Refining a minibinder against a YdbS-like PH domain-containing protein

The target is a YdbS-like PH domain-containing protein.

Target sequence: MLNENVLWEGKPFNYGIPSFTRYQITERRVIVEKGIFTKRREEIQLYRIRDITLKRNLLERILKFGDITIYSTDTTTPTYMLRNIRDSINVTDLLGQAAENARVKNRAQELTEIQVQ

Starting binder sequence: SEEEMAERVARLAEAVVAYLAAGDEDSLEEIARQMIEKMGLDQAEKFFDALYDEVERRIEEDGSLPNPRAMRRRLRAFRRFFYRLLRAKRAAQ

Backbone model:
């Protein structure tokens, strides 16, 4: 069990059909859970995020959804897309801030570990 | 949910009314393409039928619209375009 604060969670909008995907943003990671019977869990460490982009086509702008693409230094998942995110501008801003905070914390922890011989 | 679905239909209907009033066929066609591309085909049809009914109601009920006869004509053209794309996509599956 991770003792992490969940900063945001939500599901992709699926045009009236229930979604079996859930996204979470915590202080340390983006968590993606998929599936009904077989559940898949994917995680992206925030300190590894290099860039975040938001894309909205005409329909998505009118309907107020967007796709958030995460670029990271993770060798297995260097690019990941969170699809059909409600309130996507605010979520993008929140994720950007959380990623910056995680990078600062990661640097501070590395300095502490180096000082311990 | 049914409430979230109705809210989204209403939001798109507002935009469609504006495009119909302006005669912006390119934006209407782009909306139709994106509905078919982004939704499942059965859901796109269901969403479009709800959209069509809501737009038709708004044109009928809003006495302040500048060109309602032209807008109804364009709405029917928009519907024909949507169903042409839908049928083509179903035939390709």
């Amino acid at each position: 069990m991770l003792n992490e604060n969940v900063l945001w969670e939500g599901k992709p909008f699926n045009y009236g059909i229930p979604s079996f995907t859930r996204y979470q943003i915590t202080e340390r990671r983006v968590i993606v859970e998929k599936g009904i019977f077989t559940k898949r869990r994917e995680e992206i460490q925030l300190y590894r995020i290099r860039d975040i982009t938001l894309k909205r086509n005409l329909l998505e702008r009118i309907l107020k959804f967007g796709d958030i693409t995460i670029y990271s230094t993770d060798t297995t998942t260097p690019t990941y897309m969170l699809r059909n995110i409600r309130d996507s501008i605010n979520v993008t801003d929140l994720l950007g801030q959380a990623a910056e905070n995680a990078r600062v914390k990661n640097r501070a922890q590395e300095l502490t570990e180096i000082q311990v011989q | 949910s049914e409430e979230e679905m109705a809210e989204r239909v209403a939001r798109l209907a507002e935009a469609v009314v504006a495009y119909l009033a302006a005669g912006d066929e390119d934006s209407l066609e782009e909306i139709a393409r994106q509905m078919i591309e982004k939704m499942g085909l059965d859901q796109a049809e269901k969403f479009f039928d709800a959209l069509y009914d809501e737009v038709e109601r708004r044109i009928e009920e809003d006495g302040s619209l500048p060109n309602p006869r032209a807008m109804r004509r364009r709405l029917r053209a928009f519907r024909r375009f949507f169903y042409r794309l839908l049928r083509a996509k179903r035939a390709a599956q």

Nothing here is measured in the laboratory: structures and binding effects alike are computational predictions.

The first candidate carries Tyr19→Glu in the binder's helix 1, and it underperforms the starting design in silico by a wide margin. The tyrosine only grazes target Leu58 and Ile62, yet with glutamate the binder cannot be placed reliably on the target. A charge beside these hydrophobic side chains is probably costly. The starting design remains the parent, the best design so far and the one on which each candidate is built.

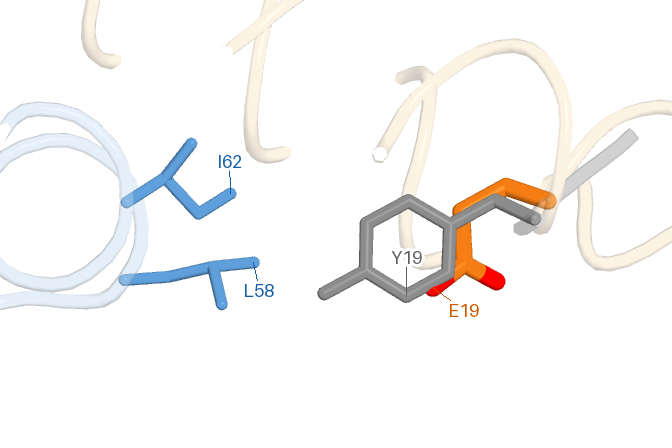
Tyr19→Glu, with the old side chain in gray, the new one in orange, and target Leu58 and Ile62 in blue. Here and below, any dashes link polar atoms that lie close in one sampled model; the text counts only contacts that most of the models share.

Ile31→Val/Gln34→Arg/Lys38→Ala/Met39→Glu, all in helix 2, is expected to hurt severely. In the parent, Ile31 rests on target Leu58, Gln34 on target Asn57 and Leu59, and Met39 on target Tyr15, while Lys38 makes only marginal contact. The candidate yields no dependable complex. Trimming one hydrophobic side chain and putting a charge in place of another could weaken this face, but no single replacement can be blamed.

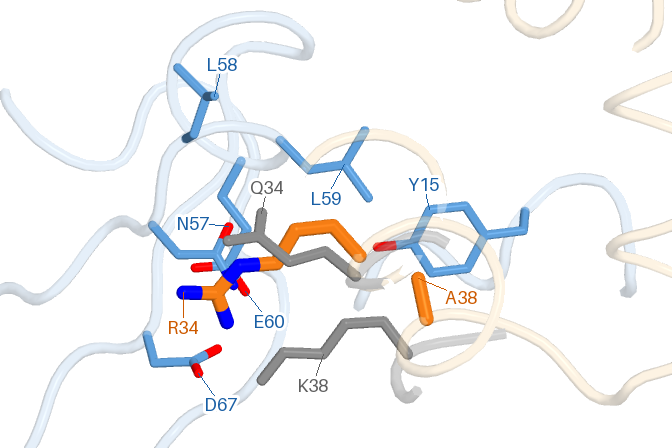
Gln34→Arg and Lys38→Ala laid onto the parent's pose, with target Tyr15, Asn57, Leu58, Leu59, Glu60 and Asp67.

With Arg8→Leu in helix 1, the binder outperforms the parent in silico. The arginine lies against target Phe13 and hydrogen-bonds to the backbone of target Leu63, but it also holds a positive charge near target Arg86. Leucine instead nestles among target Phe13, Leu63 and Phe65, and binder Arg11 takes over the backbone bond. Better hydrophobic packing and less repulsion at position 8 plausibly explain the gain, even though binder Glu4 loses touch with target Phe13. This candidate becomes the parent.

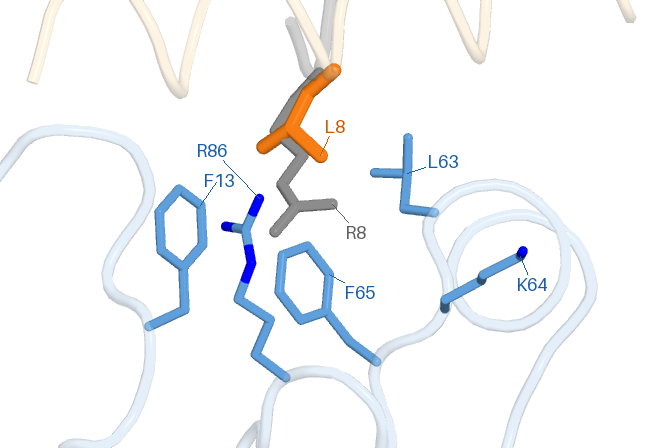
Arg8→Leu with target Phe13, Leu63, Lys64, Phe65 and Arg86.

Glu56→Val, in helix 3, is expected to make little difference. Neither side chain keeps any contact with the target, and a new contact between binder Met5 and target Gly16 brings no evident benefit. The parent keeps Glu56.

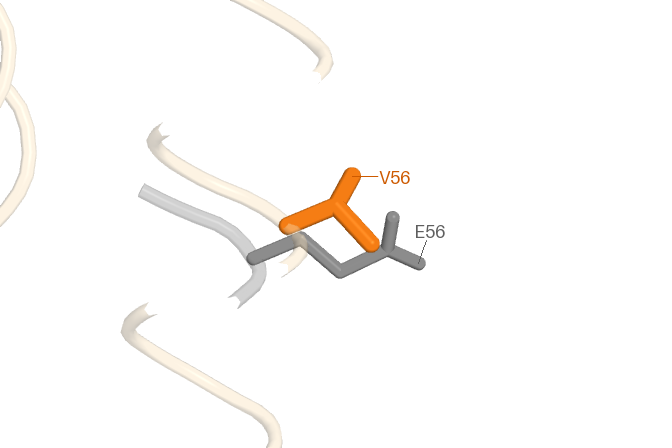
Glu56→Val, with no target residue close enough to be drawn.

The next candidate places Arg11→Pro in helix 1 and performs on a par with the parent in silico. Proline only brushes target Ile62 and Leu63, giving up arginine's hydrogen bond to the Leu63 backbone but also removing a positive charge near target Arg86. These effects may offset each other. Proline usually strains a helix, though no net penalty shows here. The parent stays.

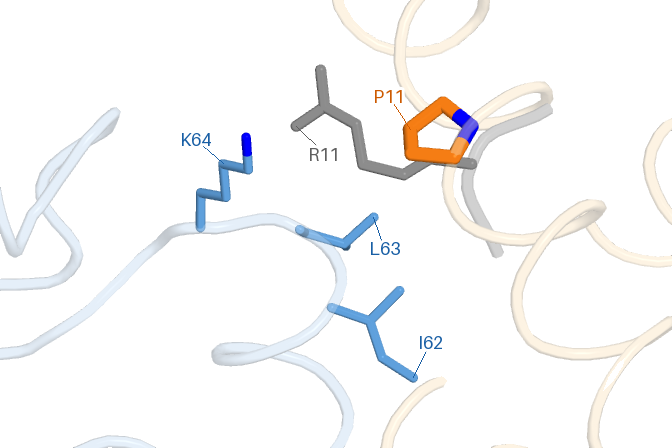
Arg11→Pro with target Ile62, Leu63 and Lys64.

Combining Arg11→His/Leu12→Pro/Ile31→Val/Lys38→Ala across helices 1 and 2 gives a candidate that underperforms badly in silico. The parent's Leu12 and Ile31 together cover target Leu58, Leu59 and Ile62, and its Lys38 now forms a salt bridge with target Glu60. With all of these altered, no trustworthy binding mode emerges. Proline at binder position 12 could both remove packing and bend the helix, but its share cannot be separated from the rest. The set is dropped.

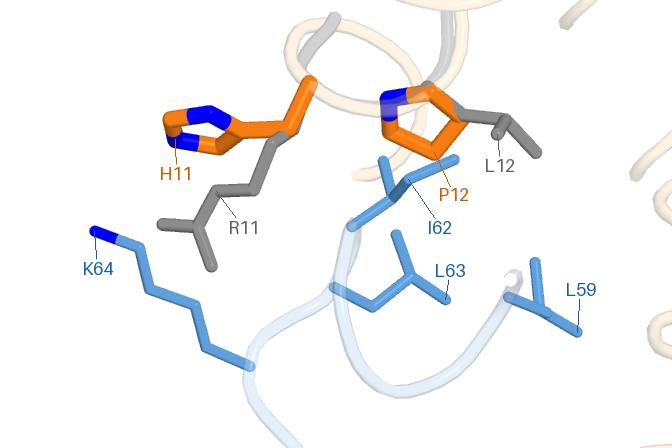
Arg11→His and Leu12→Pro laid onto the parent's pose, with target Leu59, Ile62, Leu63 and Lys64.

Met39→Lys, in helix 2, is expected to hurt. Methionine sits against target Tyr15, whereas lysine scarcely reaches that residue or its neighbor Asn14. Binder Met35 and Lys38 pick up contacts with the tyrosine, but binder Met5 loses its packing there and binder Gln43 its hydrogen bond. Although the two side chains are similar in length, this aromatic site seems to prefer the uncharged one. Met39 is retained.

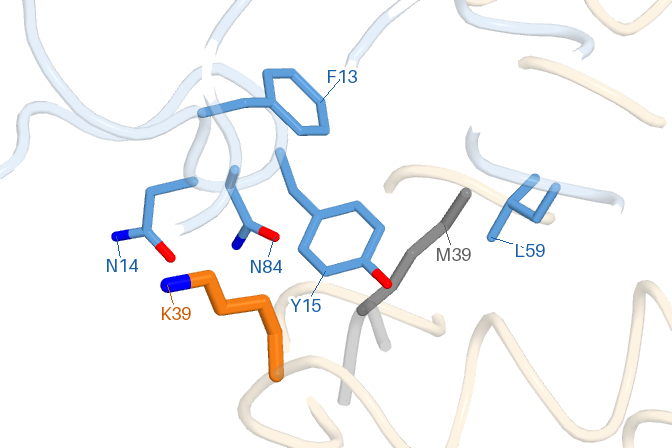
Met39→Lys with target Phe13, Asn14, Tyr15, Leu59 and Asn84.

A candidate with Arg11→Met in helix 1 roughly matches the parent in silico. Methionine exchanges the hydrogen bond to the target's Leu63 backbone for packing against target Leu63 and Lys64. Together with the proline result, this suggests that position 11 touches the target without depending on any one chemistry. The replacement is not carried forward.

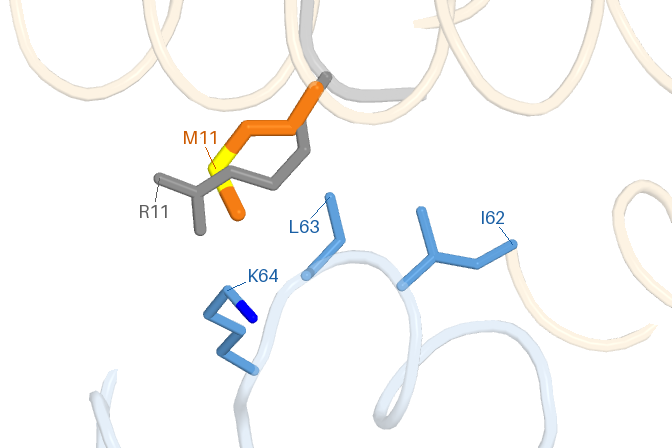
Arg11→Met with target Ile62, Leu63 and Lys64.

Leu12→Glu, one residue further along helix 1, is expected to hurt greatly. Leucine fits against Leu59 and Ile62 on the target's helix, and with glutamate the bound arrangement becomes uncertain. The likely reason is that a carboxylate must shed water to enter this site, and hydrocarbon side chains offer it no hydrogen bonds in return. The parent keeps Leu12.

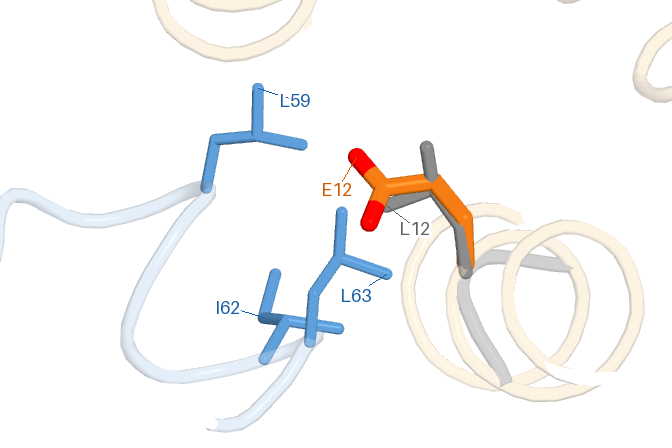
Leu12→Glu laid onto the parent's pose, with target Leu59, Ile62 and Leu63.

In helix 2, Gln34→Glu is expected to be about neutral. Glutamate has nearly the shape of glutamine and preserves both the packing against target Asn57 and Leu59 and the hydrogen bonds to the backbone of target Leu58 and Leu59, adding some packing on Leu58. The charge may be tolerated because it has polar partners here. The parent is unchanged.

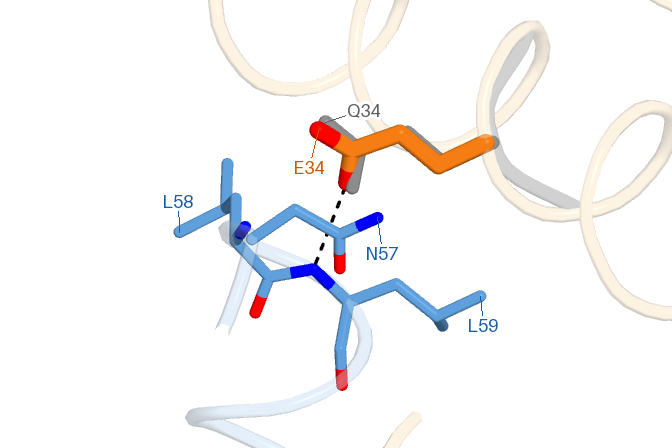
Gln34→Glu with target Asn57, Leu58 and Leu59.

Glu14→Lys reverses a charge on helix 1 and leaves performance in silico about where it was. Neither residue engages the target in a lasting way, so there is probably no pairing to gain or lose. The parent keeps Glu14.

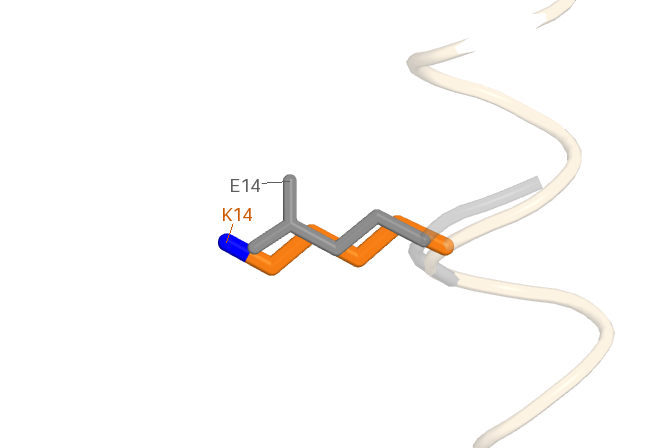
Glu14→Lys, with no target residue near enough to be shown.

The candidate bearing Tyr19→Val in helix 1 underperforms in silico. Tyrosine's light touch on target Leu58 and Ile62 disappears with the shorter valine. Binder Gln34 also shifts its hydrogen bonding from the target backbone to target Asn57, but the same shift accompanies the neutral replacements at position 11, so it is an unlikely cause. Since valine costs less than glutamate, both size and nonpolar character may matter at position 19, more than its sparse contacts suggest. Tyr19 stays.

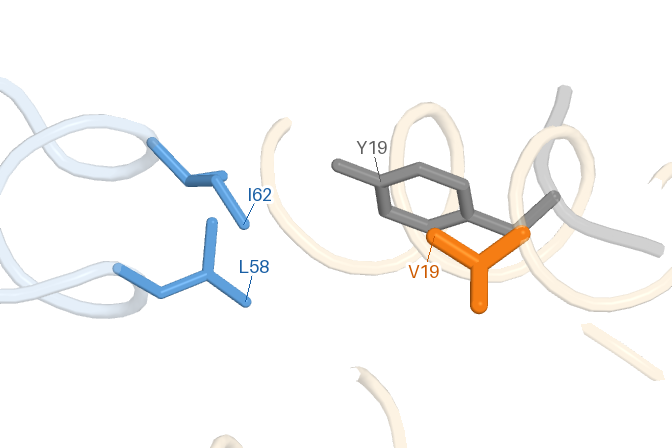
Tyr19→Val with target Leu58 and Ile62.

Next comes Met35→Ile in helix 2, which is expected to hurt. Methionine presses against target Leu59, while isoleucine hardly meets it, and binder Gln43 loses contact with target Ile17. Isoleucine is shorter and branches next to the backbone, so it probably lacks the reach this site needs despite being hydrophobic. The parent retains Met35.

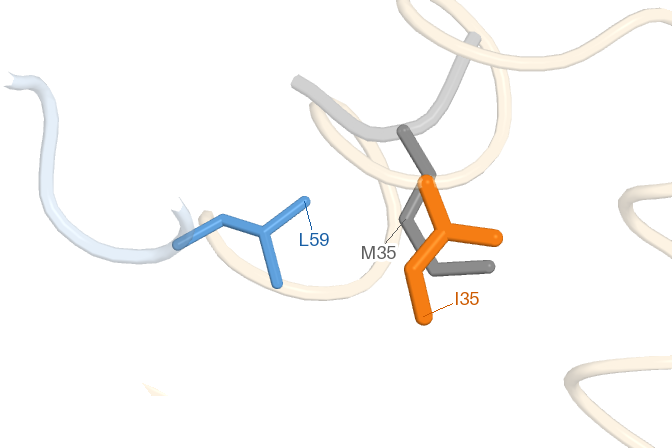
Met35→Ile with target Leu59.

Gln34→Gly removes a side chain from helix 2, and the candidate outperforms the parent in silico. Glycine gives up the hydrogen bonds to the backbone of target Leu58 and Leu59 and only skims target Asn57 and Leu59. One helical turn away, binder Lys38 gains packing against target Glu60 and a hydrogen bond to target Asn84. The local losses do not explain the improvement, though the freed space may let the lysine settle more closely. This candidate becomes the parent, carrying Leu8 and Gly34.

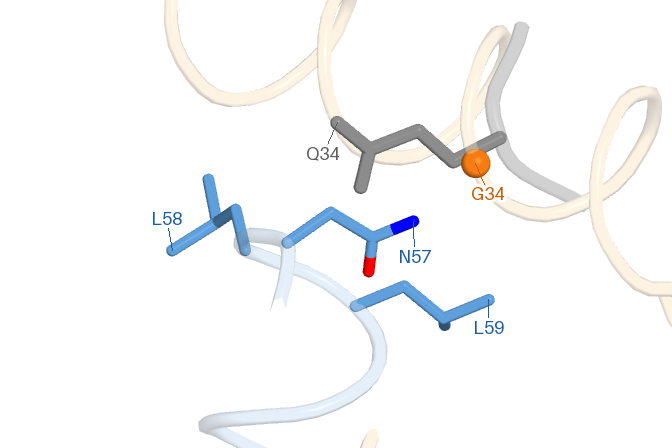
Gln34→Gly with target Asn57, Leu58 and Leu59.

Spread over helices 1, 3 and 4, Glu4→Leu/Ala44→Gly/Leu75→Phe/Tyr83→Phe is expected to help. Binder Glu4 forms a salt bridge with target Arg86, whereas leucine lies against both that arginine and target Phe13. Binder Glu7 supplies a salt bridge to the arginine instead, and binder Met39 gains contact with target Leu59. The other three replaced positions have no persistent target contact before or after. Leu4 offers the most visible explanation, but it is never tested alone, and the others could act through the binder's fold. All four pass into the new parent.

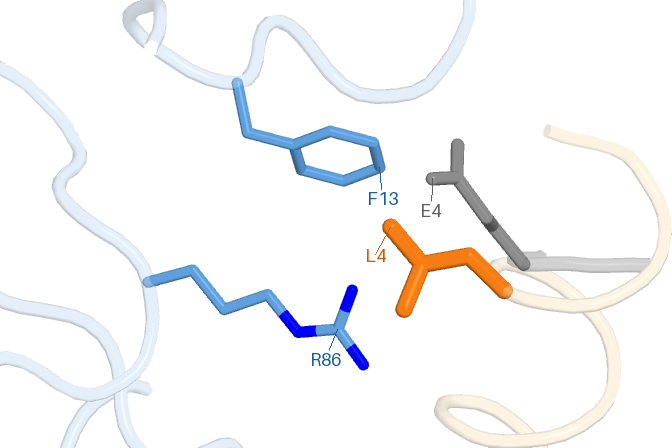
Glu4→Leu with target Phe13 and Arg86.

With Ser27→Trp in helix 2, the candidate underperforms sharply in silico. Serine only just reaches target Leu58, and tryptophan makes fuller contact with it. However, binder Tyr19, which in this parent rests on the same leucine, loses that contact. Binder Lys38 also loses its hydrogen bond to target Asn84, and binder Met39 parts from target Leu59. The bulky ring may wedge the surfaces out of alignment, so that its own packing comes at the expense of its neighbors'. Ser27 is kept.

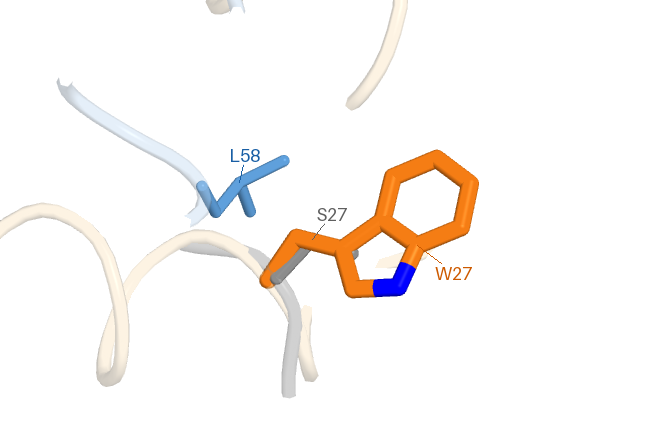
Ser27→Trp with target Leu58.

Lys38→Arg, also in helix 2, is expected to hurt. Arginine preserves the salt bridges to target Glu60 and Asp67 but lacks the hydrogen bond to target Asn84, and binder Tyr19 again comes away from target Leu58. Charge alone seems insufficient: lysine's compact ammonium group may fit among these polar partners better than a broad, flat guanidinium. The parent keeps Lys38.

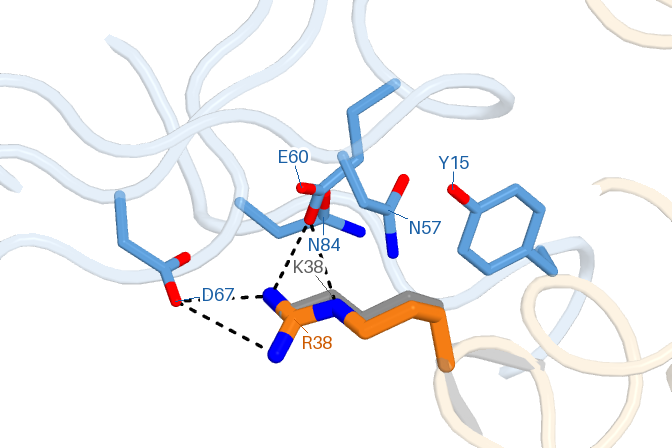
Lys38→Arg with target Tyr15, Asn57, Glu60, Asp67 and Asn84.

A candidate with Met5→Ile in helix 1 comes out about level with the parent in silico. Both side chains lie against target Phe13 and Tyr15. The exchange that is costly at binder position 35 is thus tolerated here, presumably because isoleucine still reaches its partners. Met5 remains.

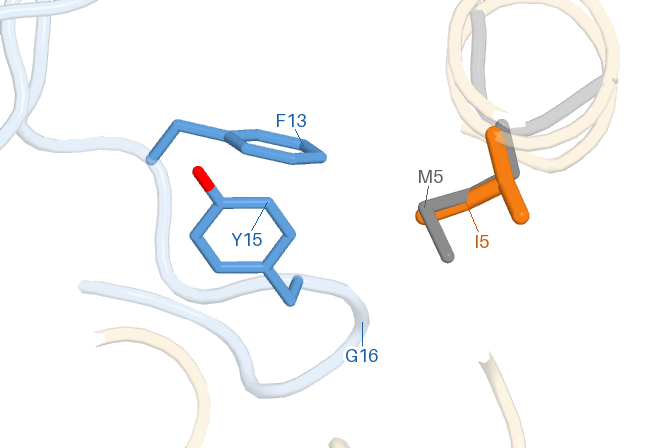
Met5→Ile with target Phe13, Tyr15 and Gly16.

The best design overall carries Glu4→Leu/Arg8→Leu/Gln34→Gly/Ala44→Gly/Leu75→Phe/Tyr83→Phe. It far outperforms the starting design in silico, and its interface is predicted with confidence.

Final binder sequence: SEELMAELVARLAEAVVAYLAAGDEDSLEEIARGMIEKMGLDQGEKFFDALYDEVERRIEEDGSLPNPRAMRRRFRAFRRFFFRLLRAKRAAQ

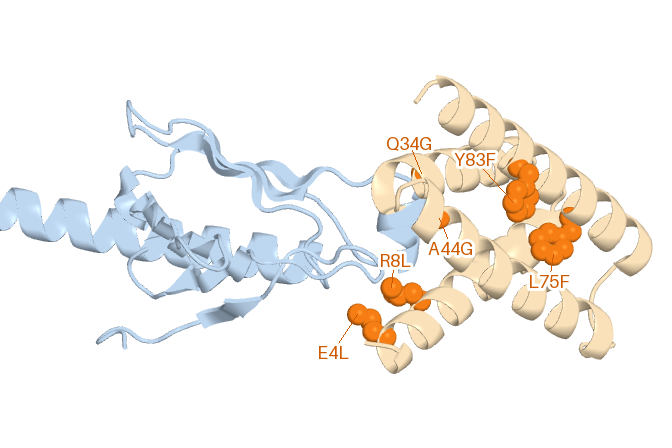
The whole final complex, with the target in pale blue, the binder in pale orange, and side chains that differ from the start as orange spheres.

The predictions favor a binder that covers two hydrophobic areas of this target. The first is the helical patch of target Leu58, Leu59, Ile62 and Leu63, met by binder Leu12, Ala15, Tyr19, Ile31 and Met35. Single replacements support an uncharged, hydrophobic side chain at position 12, the large aromatic ring at 19 and methionine's reach at 35. The second is formed by target Phe13, Tyr15 and Phe65, aromatic loop residues met by binder Leu4, Met5, Leu8 and Met39. Here leucine is favored over arginine at 8 and methionine over lysine at 39, while position 5 accepts methionine or isoleucine. Leucine at 4 is supported only as part of a group.

Polar contacts complete the modelled interface. Binder Lys38, preferred to arginine, engages target Glu60, Asp67 and Asn84; binder Glu7 pairs with target Arg86; and binder Gln43 bonds to the backbone of target Tyr15. Small side chains do best at binder positions 27 and 34, near the start of the target's helix, while positions 11, 14 and 56 are indifferent to the single replacements tried. The predictions argue against placing charges on the hydrophobic areas, shortening the side chains at binder positions 19 and 35, and crowding target Leu58 with a bulky residue at binder position 27.